Designing a minibinder against a Shewanella CopG-family ribbon-helix-helix protein

The target sequence, which may be one domain of the protein: MMKKAELLKTEHMVQQIWLKNQISKINFSTGKNFLNSEVALRAWDKLDSGLVIREADLEHYISVHLSEQGIKKLVTTLRVHKKRSGKDLLQVEITDASRRRLSQIAKISGKTKKEIIDYLILNADLSEFEPIE

The starting binder, 81 residues long: MRVRLYMFRDEDDEVMAMVTVEGDISGLSRDELRERYDDALSARDVIIRILREFGVSDEEIRFYLRGLDRFIDELRRRLSS

Co-folded model of the target and the binder:
Amino acid sequence: MMKKAELLKTEHMVQQIWLKNQISKINFSTGKNFLNSEVALRAWDKLDSGLVIREADLEHYISVHLSEQGIKKLVTTLRVHKKRSGKDLLQVEITDASRRRLSQIAKISGKTKKEIIDYLILNADLSEFEPIE
Amino acid sequence: MRVRLYMFRDEDDEVMAMVTVEGDISGLSRDELRERYDDALSARDVIIRILREFGVSDEEIRFYLRGLDRFIDELRRRLSS
Repeated sequence: MMKKAELLKTEHMVQQIWLKNQISKINFSTGKNFLNSEVALRAWDKLDSGLVIREADLEHYISVHLSEQGIKKLVTTLRVHKKRSGKDLLQVEITDASRRRLSQIAKISGKTKKEIIDYLILNADLSEFEPIE
Repeated sequence: MRVRLYMFRDEDDEVMAMVTVEGDISGLSRDELRERYDDALSARDVIIRILREFGVSDEEIRFYLRGLDRFIDELRRRLSS
């Protein structure tokens, strides 16, 4: 079992996704996960450019702005993600080909697009929607 | 230009998302800007359909699309100048 400090240096994409979600609800339900919600929100707005955040910048943000409760919640999320072997994370490059491939799979399997996506998120890495080459 | 959707289901089965857009649009011709604009709008529609399939609210979808929408707005501005 990885220690808290070691886990926080892994899976930065998951951490960024989680942080963005917590910030989106900071005035409703997640404020207690931050030491100071107003300060955390302003700092996030400066950091969140619509790009993948540099690992060091993300780690610094977490160390400065998350409360003890926030850190515990993030660590729990990371432990479950590791136990799921990454199957709870979907990365899709959005192209016309990706759209057609998902529709084709749904047609052949007789399942809805939602059922296919839910299954893949829970059970498999969906990078298979982008060819490995 | 690359538009990516990341979707993550947490320990409580809550679906979270993030949309990133990468691509330097400096120095592009008007025709190239138009192509990027049309591609970005198409990607936006695909992302909305995927997120709705997962039951993500329209309010949350707007939040996840803020970066892509800023990118689209910049393309539109350049095409209008």

The site centres on a target strand, L89 to E93, which pairs with the binder's first strand through backbone hydrogen bonds. Around it lie target helices carrying M13 to K25, K73 to R84, and K114 to I121. The binder's second strand also reaches the target's G50, and its first helix covers the target's I94. Every structure here is computed, as is every verdict on whether an edit helps, harms or preserves binding; nothing is measured.

1. What does M7D/M16T do? M7, in the binder's first strand, pairs with the target's L90 and rests against I121; M16, in the second, lies on the target's W18 and N21. Result: By the model, binding becomes much less likely. No reliable pose emerges. A charge beside hydrophobic residues and a shorter side chain at W18 could each be responsible.

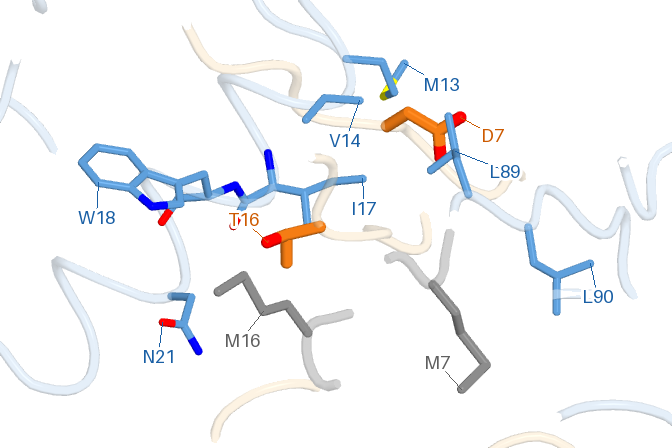
M7D/M16T near the target's W18, N21 and L90, with old side chains gray, new ones orange and target residues blue. Only one of the repeated predictions is pictured each time, with dashes for its possible hydrogen bonds; some don't hold up in repeat predictions, and the text doesn't count them.

2. How does F8Y/E11T fare? First-strand F8 nestles among the target's V14, I17, T77, H81, D88 and L89. E11, in the following loop, forms a salt bridge with target K73, hydrogen-bonds to T77 and touches V80. Result: The variant is far less likely to bind, by the model, and cannot be placed with confidence. Threonine cannot make the salt bridge, and tyrosine's hydroxyl may crowd the pocket.

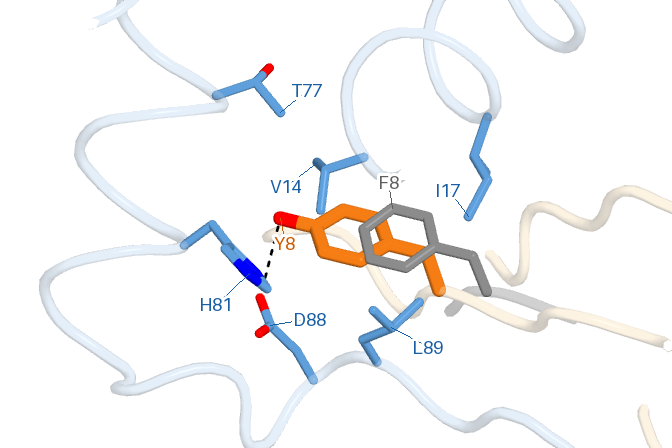
F8Y among the target's V14, I17, T77, H81, D88 and L89.

3. What about R4G/F8R/M16F? First-strand R4 leans on the target's E93, F8 fills the pocket by target V14 and I17, and M16 covers target W18. Result: The predicted chance of binding falls steeply, with no dependable pose. Burying arginine is probably costly, though glycine may also loosen the strand and phenylalanine may fit poorly.

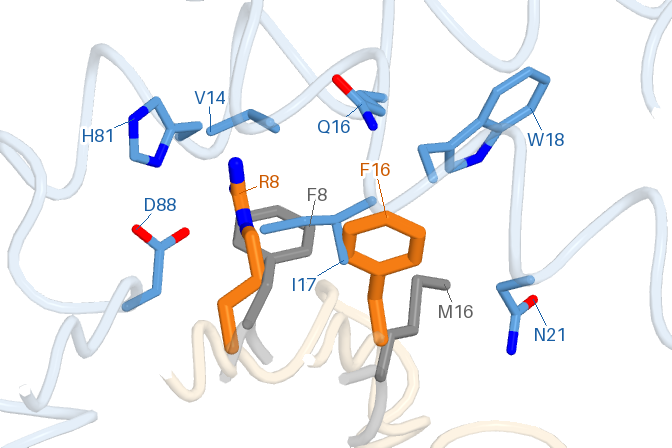
F8R/M16F, overlaid on the earlier pose, near the target's V14, I17, W18 and H81.

4. What follows from E11D/F54L? E11 reaches the target's K73, T77 and V80, while F54, in the first helix, lies against target I117, D118 and I121. Result: The model rates this variant less likely to bind. D11 keeps K73 and V80 but loses T77, and L54 only grazes I121. Both replacements seem too small to preserve the original contacts.

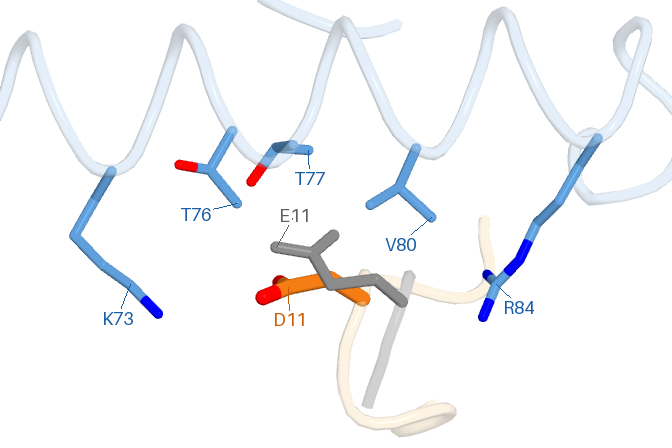
E11D beside the target's K73, T77 and V80.

5. How does the interface take Y6T/T20Q/F54W? First-strand Y6 touches the target's M13, I17 and Q91; second-strand T20 meets target G50 and L51; F54 covers target I117 and I121. Result: Binding is less likely, by the model, and the pose shifts. T6 touches target I17 and L89 and hydrogen-bonds to Q91, Q20 makes only glancing contacts, and W54 moves to target L90. Backbone bonds to target D88 and G50 disappear, which probably outweighs the new contacts.

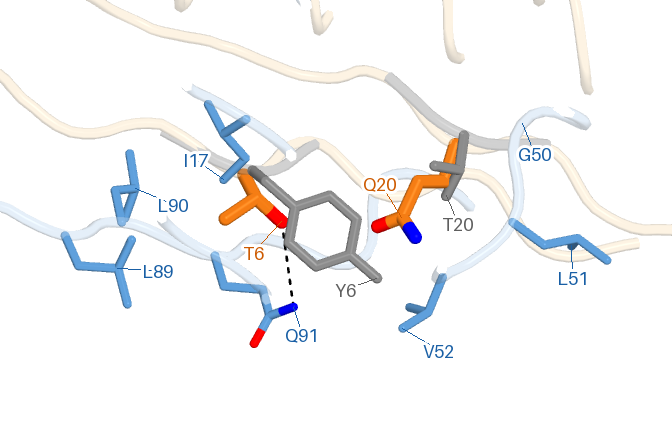
Y6T/T20Q near the target's I17, G50, L51, L89 and Q91.

6. Where does E11D/M16H/A43R lead? E11 pairs with the target's K73, M16 rests on its W18, and first-helix A43 sits against its I94. Result: The model finds binding much less likely and offers no trustworthy pose. D11 still allowed a pose in variant 4, so suspicion falls more on polar histidine at W18 or bulky, charged arginine at I94.

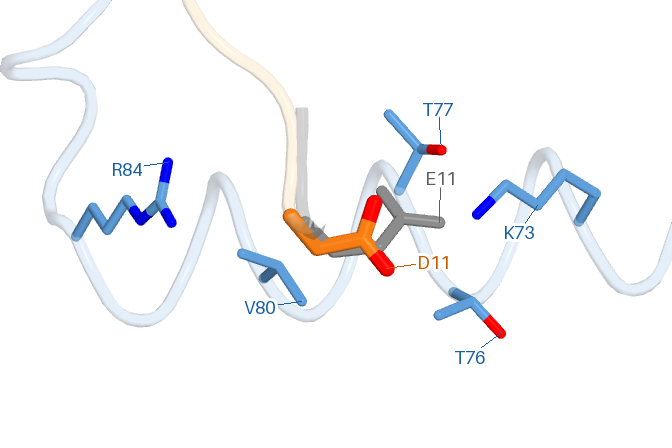
E11D with the target's K73, T76, T77, V80 and R84.

7. What happens with D10F/V21H? The backbone of D10, at the end of the first strand, hydrogen-bonds to target R84; second-strand V21 pairs with target G50. Result: This variant is far less likely to bind, by the model. H21 retains the G50 bond and M18 gains target M13. F10 gives up R84 and settles on target T77, which the binder's F8 and E11 both lose. The new ring may be displacing more useful neighbours.

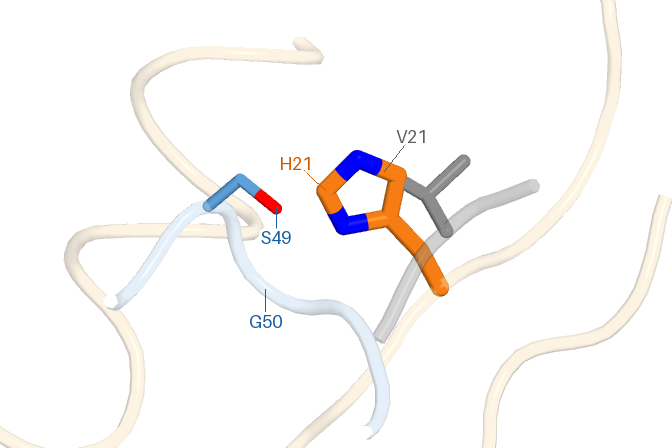
V21H beside the target's S49 and G50.

8. What of M7D/V46I? M7 contacts the target's L90 and I121, and first-helix V46 touches its I94 and R99. Result: Predicted binding becomes much less likely, and the pose is uncertain. Variant 1 shares both M7D and this outcome, suggesting that aspartate suits this hydrophobic spot poorly, though it is never tested alone.

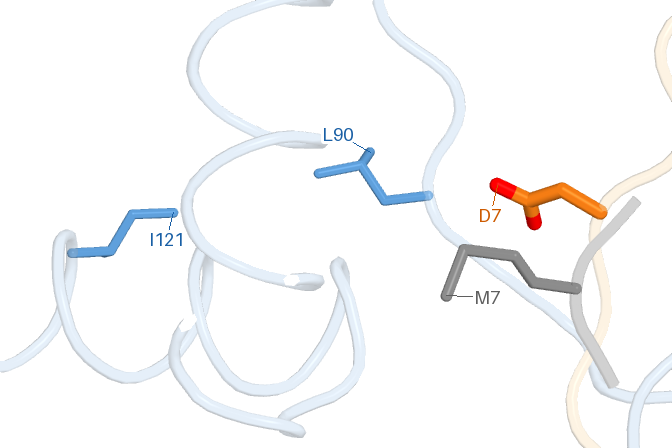
M7D near the target's L90 and I121.

9. How does Y6F/E11S/M16Q compare? Y6 lies on the target's M13, I17 and Q91, E11 engages its K73 and T77, and M16 covers its W18 and N21. Result: By the model, the chance of binding drops sharply; no convincing complex forms. Losing the loop's acid and making position 16 polar are plausible causes, and Y6F cannot be judged separately.

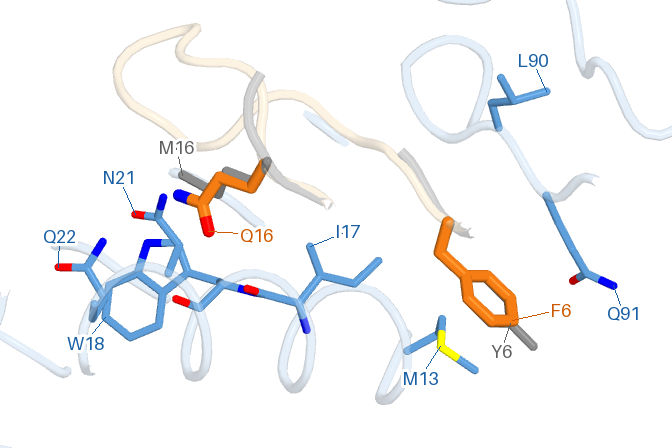
Y6F/M16Q, overlaid on the earlier pose, near the target's M13, I17, W18, N21 and Q91.

10. What does M7T/E11R/T20A bring? M7 touches target I121, E11 bridges to target K73, and T20 rests on target G50 and L51. Result: The model makes binding far less likely and leaves the pose unresolved. Arginine puts a positive charge by K73, so repulsion may add to the packing lost with the two smaller residues.

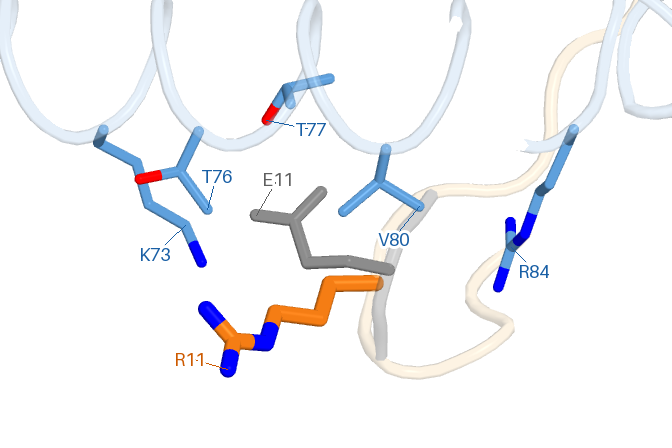
E11R, overlaid on the earlier pose, near the target's K73, T77 and R84.

11. What comes of M7I/F8M/A43V? M7 meets the target's L90 and I121, F8 occupies the pocket between its V14 and H81, and A43 touches its I94. Result: The variant is more likely to bind, by the model, and becomes the running best. I7 keeps the L90 backbone bond but leaves I121. M8 holds target V14, I17, D88 and L89, releasing T77 and H81, and V43 stays on I94. Binder M18, S42 and R49 gain contacts, while E11, E14 and T20 lose some. These hydrophobic replacements may simply fit better, but none can take the credit alone.

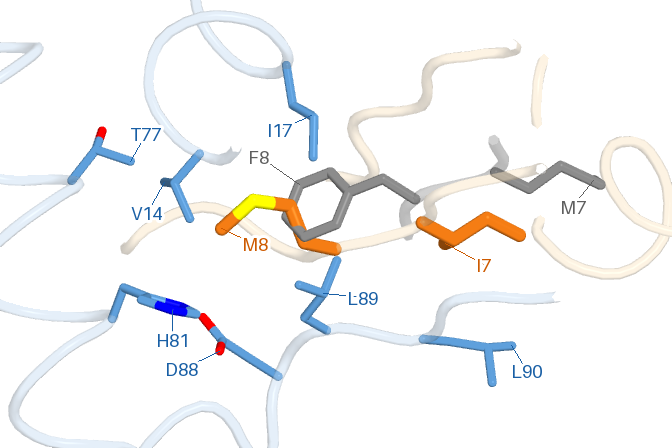
F8M/M7I near the target's V14, I17, D88, L89 and L90.

12. On this new background, what does I7M/D39S do? I7 pairs with target L90. First-helix D39 forms a salt bridge with target R99 but also sits against the like-charged D96. Result: The predicted likelihood of binding is about the same, so the running best stays. M7 keeps the backbone bond, S39 only brushes D96, and binder S42 hydrogen-bonds to D96 instead of touching R99. Removing an attraction and a repulsion together may roughly cancel out.

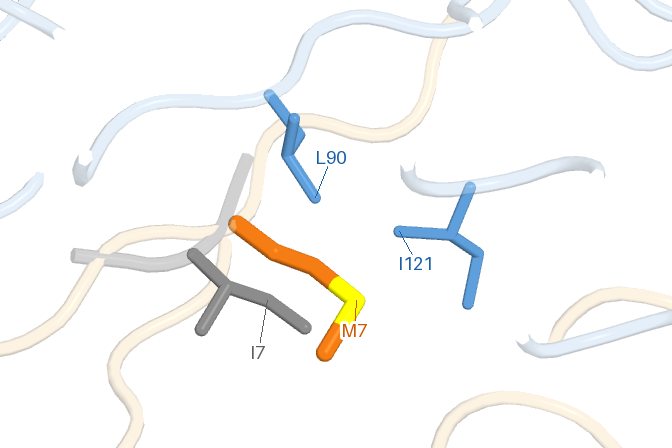
I7M near the target's L90 and I121.

13. What about D12R/E60D? Loop residue D12 only skims the target's K73, and second-helix E60 hydrogen-bonds to its S24. Result: The model considers binding less likely. Neither new residue holds a steady contact, and binder E11 loses its bonds to target K73 and T77. Arginine may disturb the acidic loop, while aspartate appears too short to reach S24.

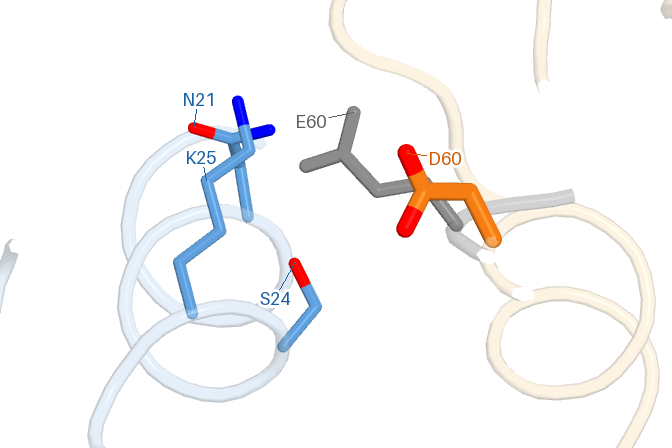
E60D near the target's N21, S24 and K25.

14. How does D39T/R70Q fare? D39 lies by the target's D96 and R99, and second-helix R70 hydrogen-bonds to the backbone of target D48. Result: Binding becomes more likely, by the model, and this is the new running best. T39 has no lasting target contact, Q70 just grazes target S49, and binder S42 stops packing against R99. The contacts do not explain the gain. Relief of repulsion from D96 is possible, but variant 12 also removed that charge without benefit.

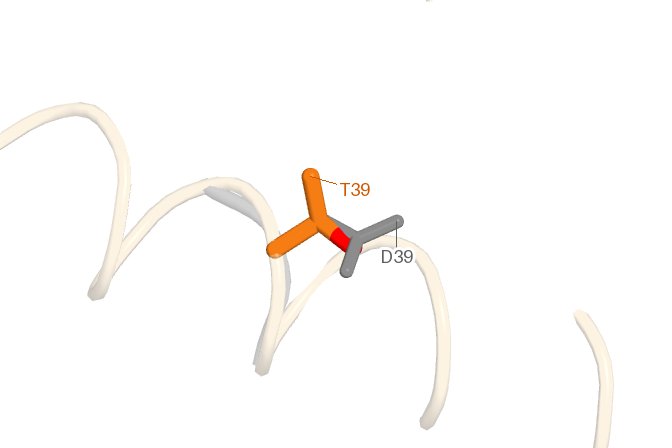
D39T, with no target residue close enough to be drawn.

15. What follows from Y6K/E53Y? Y6 now spans the target's M13, I17, L89 and Q91, and first-helix E53 rests on its I117. Result: Compared with the running best, the modelled chance of binding plunges, and no firm pose is found. Lysine brings a charge to a largely hydrophobic patch, a likely cost, though the bulk of Y53 may matter too.

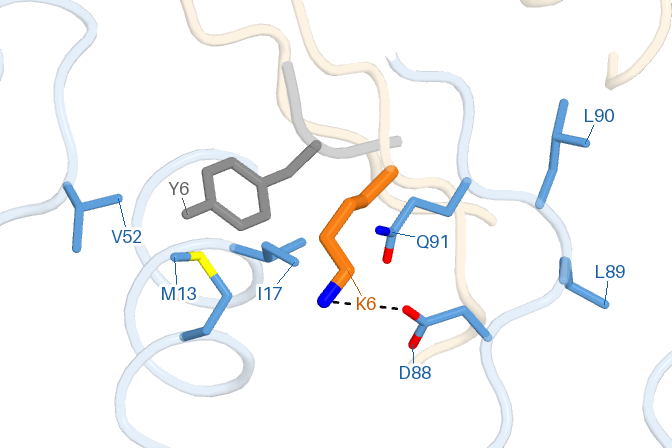
Y6K near the target's M13, I17, L89 and Q91.

16. What happens with R2A/E59D/F63M? First-strand R2 leans on target E93. In the second helix, E59 brushes target F28 and F63 lies across target K20, I23 and S24. Result: This variant is less likely to bind, by the model. A2 scarcely reaches E93, D59 has no steady partner, M63 retains only S24, and binder Y6 loses target L89. Thinner packing at these edges is the probable reason.

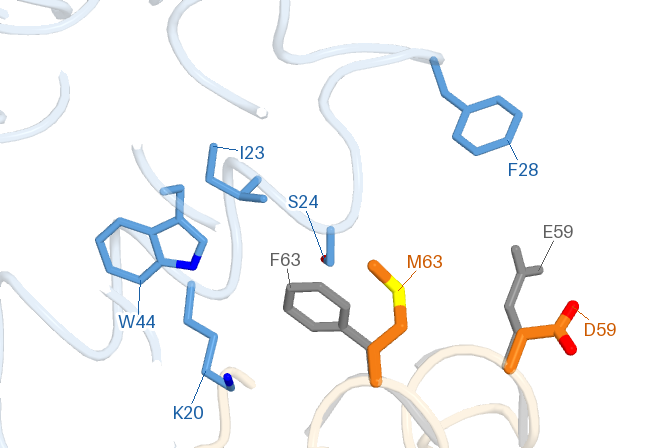
F63M/E59D near the target's K20, I23, S24 and F28.

17. Where does Y6P/M8F/M16T lead? Y6 and M8 flank the target's I17 and L89, and M16 lies on its W18 and N21. Result: The model judges binding much less likely and cannot settle on a pose. F8 was compatible with the starting complex, so the likelier causes are proline, which distorts strands, and the short threonine at W18.

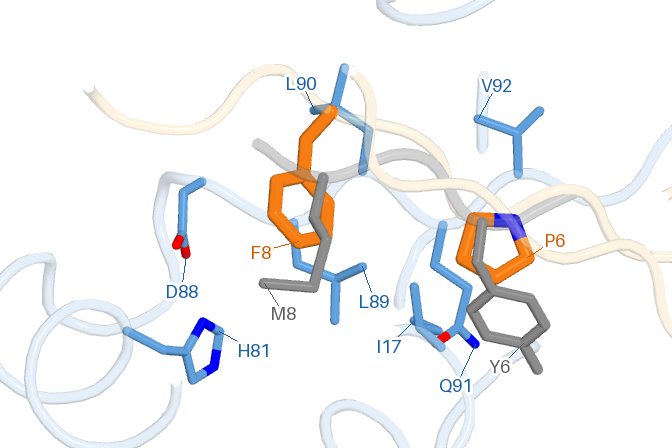
M8F/Y6P, overlaid on the earlier pose, near the target's I17, H81, L89 and Q91.

18. What of L5E/E53D? First-strand L5 pairs with the backbone of target V92, and E53 touches target I117. Result: Binding is far less likely, by the model, with no credible pose. Glutamate could in principle make the same backbone bond, but its charge probably sits badly beside the target's V92 and I94.

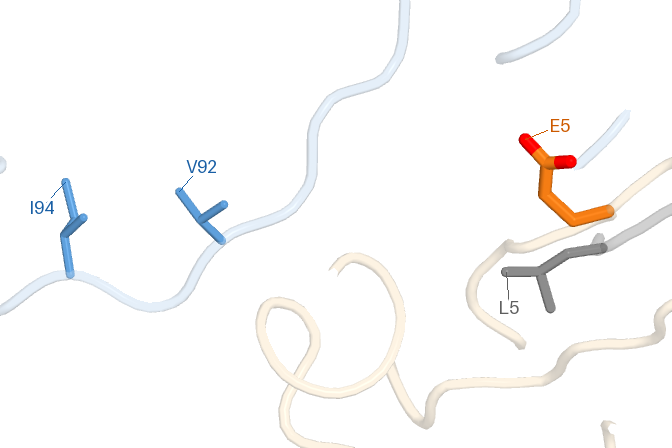
L5E near the target's V92 and I94.

19. How does V46I/E53D compare? V46 contacts the target's I94 and R99, and E53 its I117. Result: The model sees little change in the likelihood of binding, and the running best stays. I46 keeps both contacts, D53 shifts to target K114 near the like-charged D118, and binder R2 loses target E93. Tolerance of this pair points toward M7D in variant 8 and L5E in variant 18 as the damaging edits.

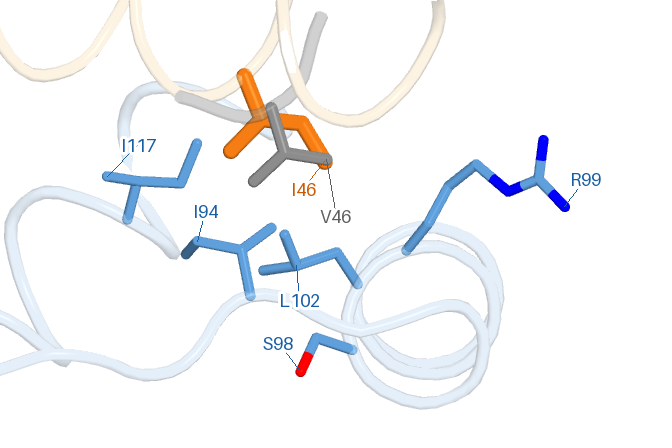
V46I near the target's I94 and R99.

The best design overall is variant 14, which carries M7I/F8M/D39T/A43V/R70Q. It has a confidently predicted interface and, by the model, is more likely to bind than the start.

Its sequence: MRVRLYIMRDEDDEVMAMVTVEGDISGLSRDELRERYDTALSVRDVIIRILREFGVSDEEIRFYLRGLDQFIDELRRRLSS

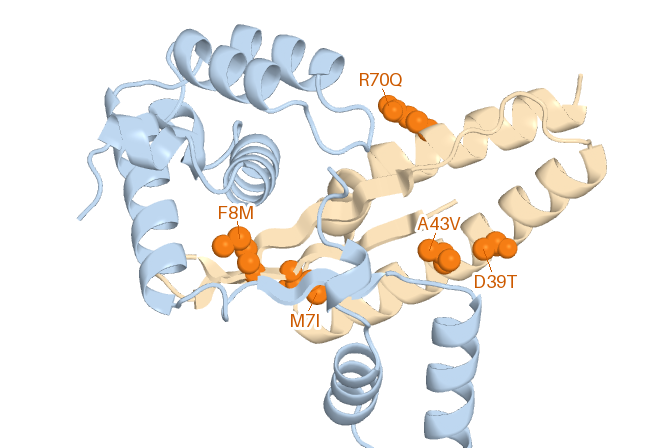
The whole final complex, with the target pale blue, the binder pale orange and side chains that differ from the start as orange spheres.

What does this target want? The predictions favor an intact first strand, with binder positions 3, 5, 7 and 9 pairing with the target's I94, V92, L90 and D88, and position 21 anchored to its G50. Along that strand they favor hydrophobic side chains: leucine at 5, tyrosine at 6, isoleucine or methionine at 7, and methionine or phenylalanine at 8. Methionines at 16 and 18 cover the target helix around I17 and W18. Every variant altering 16 does much worse in the model, although each also carries other edits.

Around this core, the predictions favor glutamate at 11 for the target's K73 and T77, modest hydrophobic residues at 43 and 46 over its I94, and phenylalanine at 63 against its K20, I23 and S24. Positions 39 and 70 can be neutral and polar. The changes to avoid, inferred from combined edits, are charges at 5 to 8, proline or glycine in the pairing strand, positive charge in the loop facing K73, and bulky residues at 10 or 43.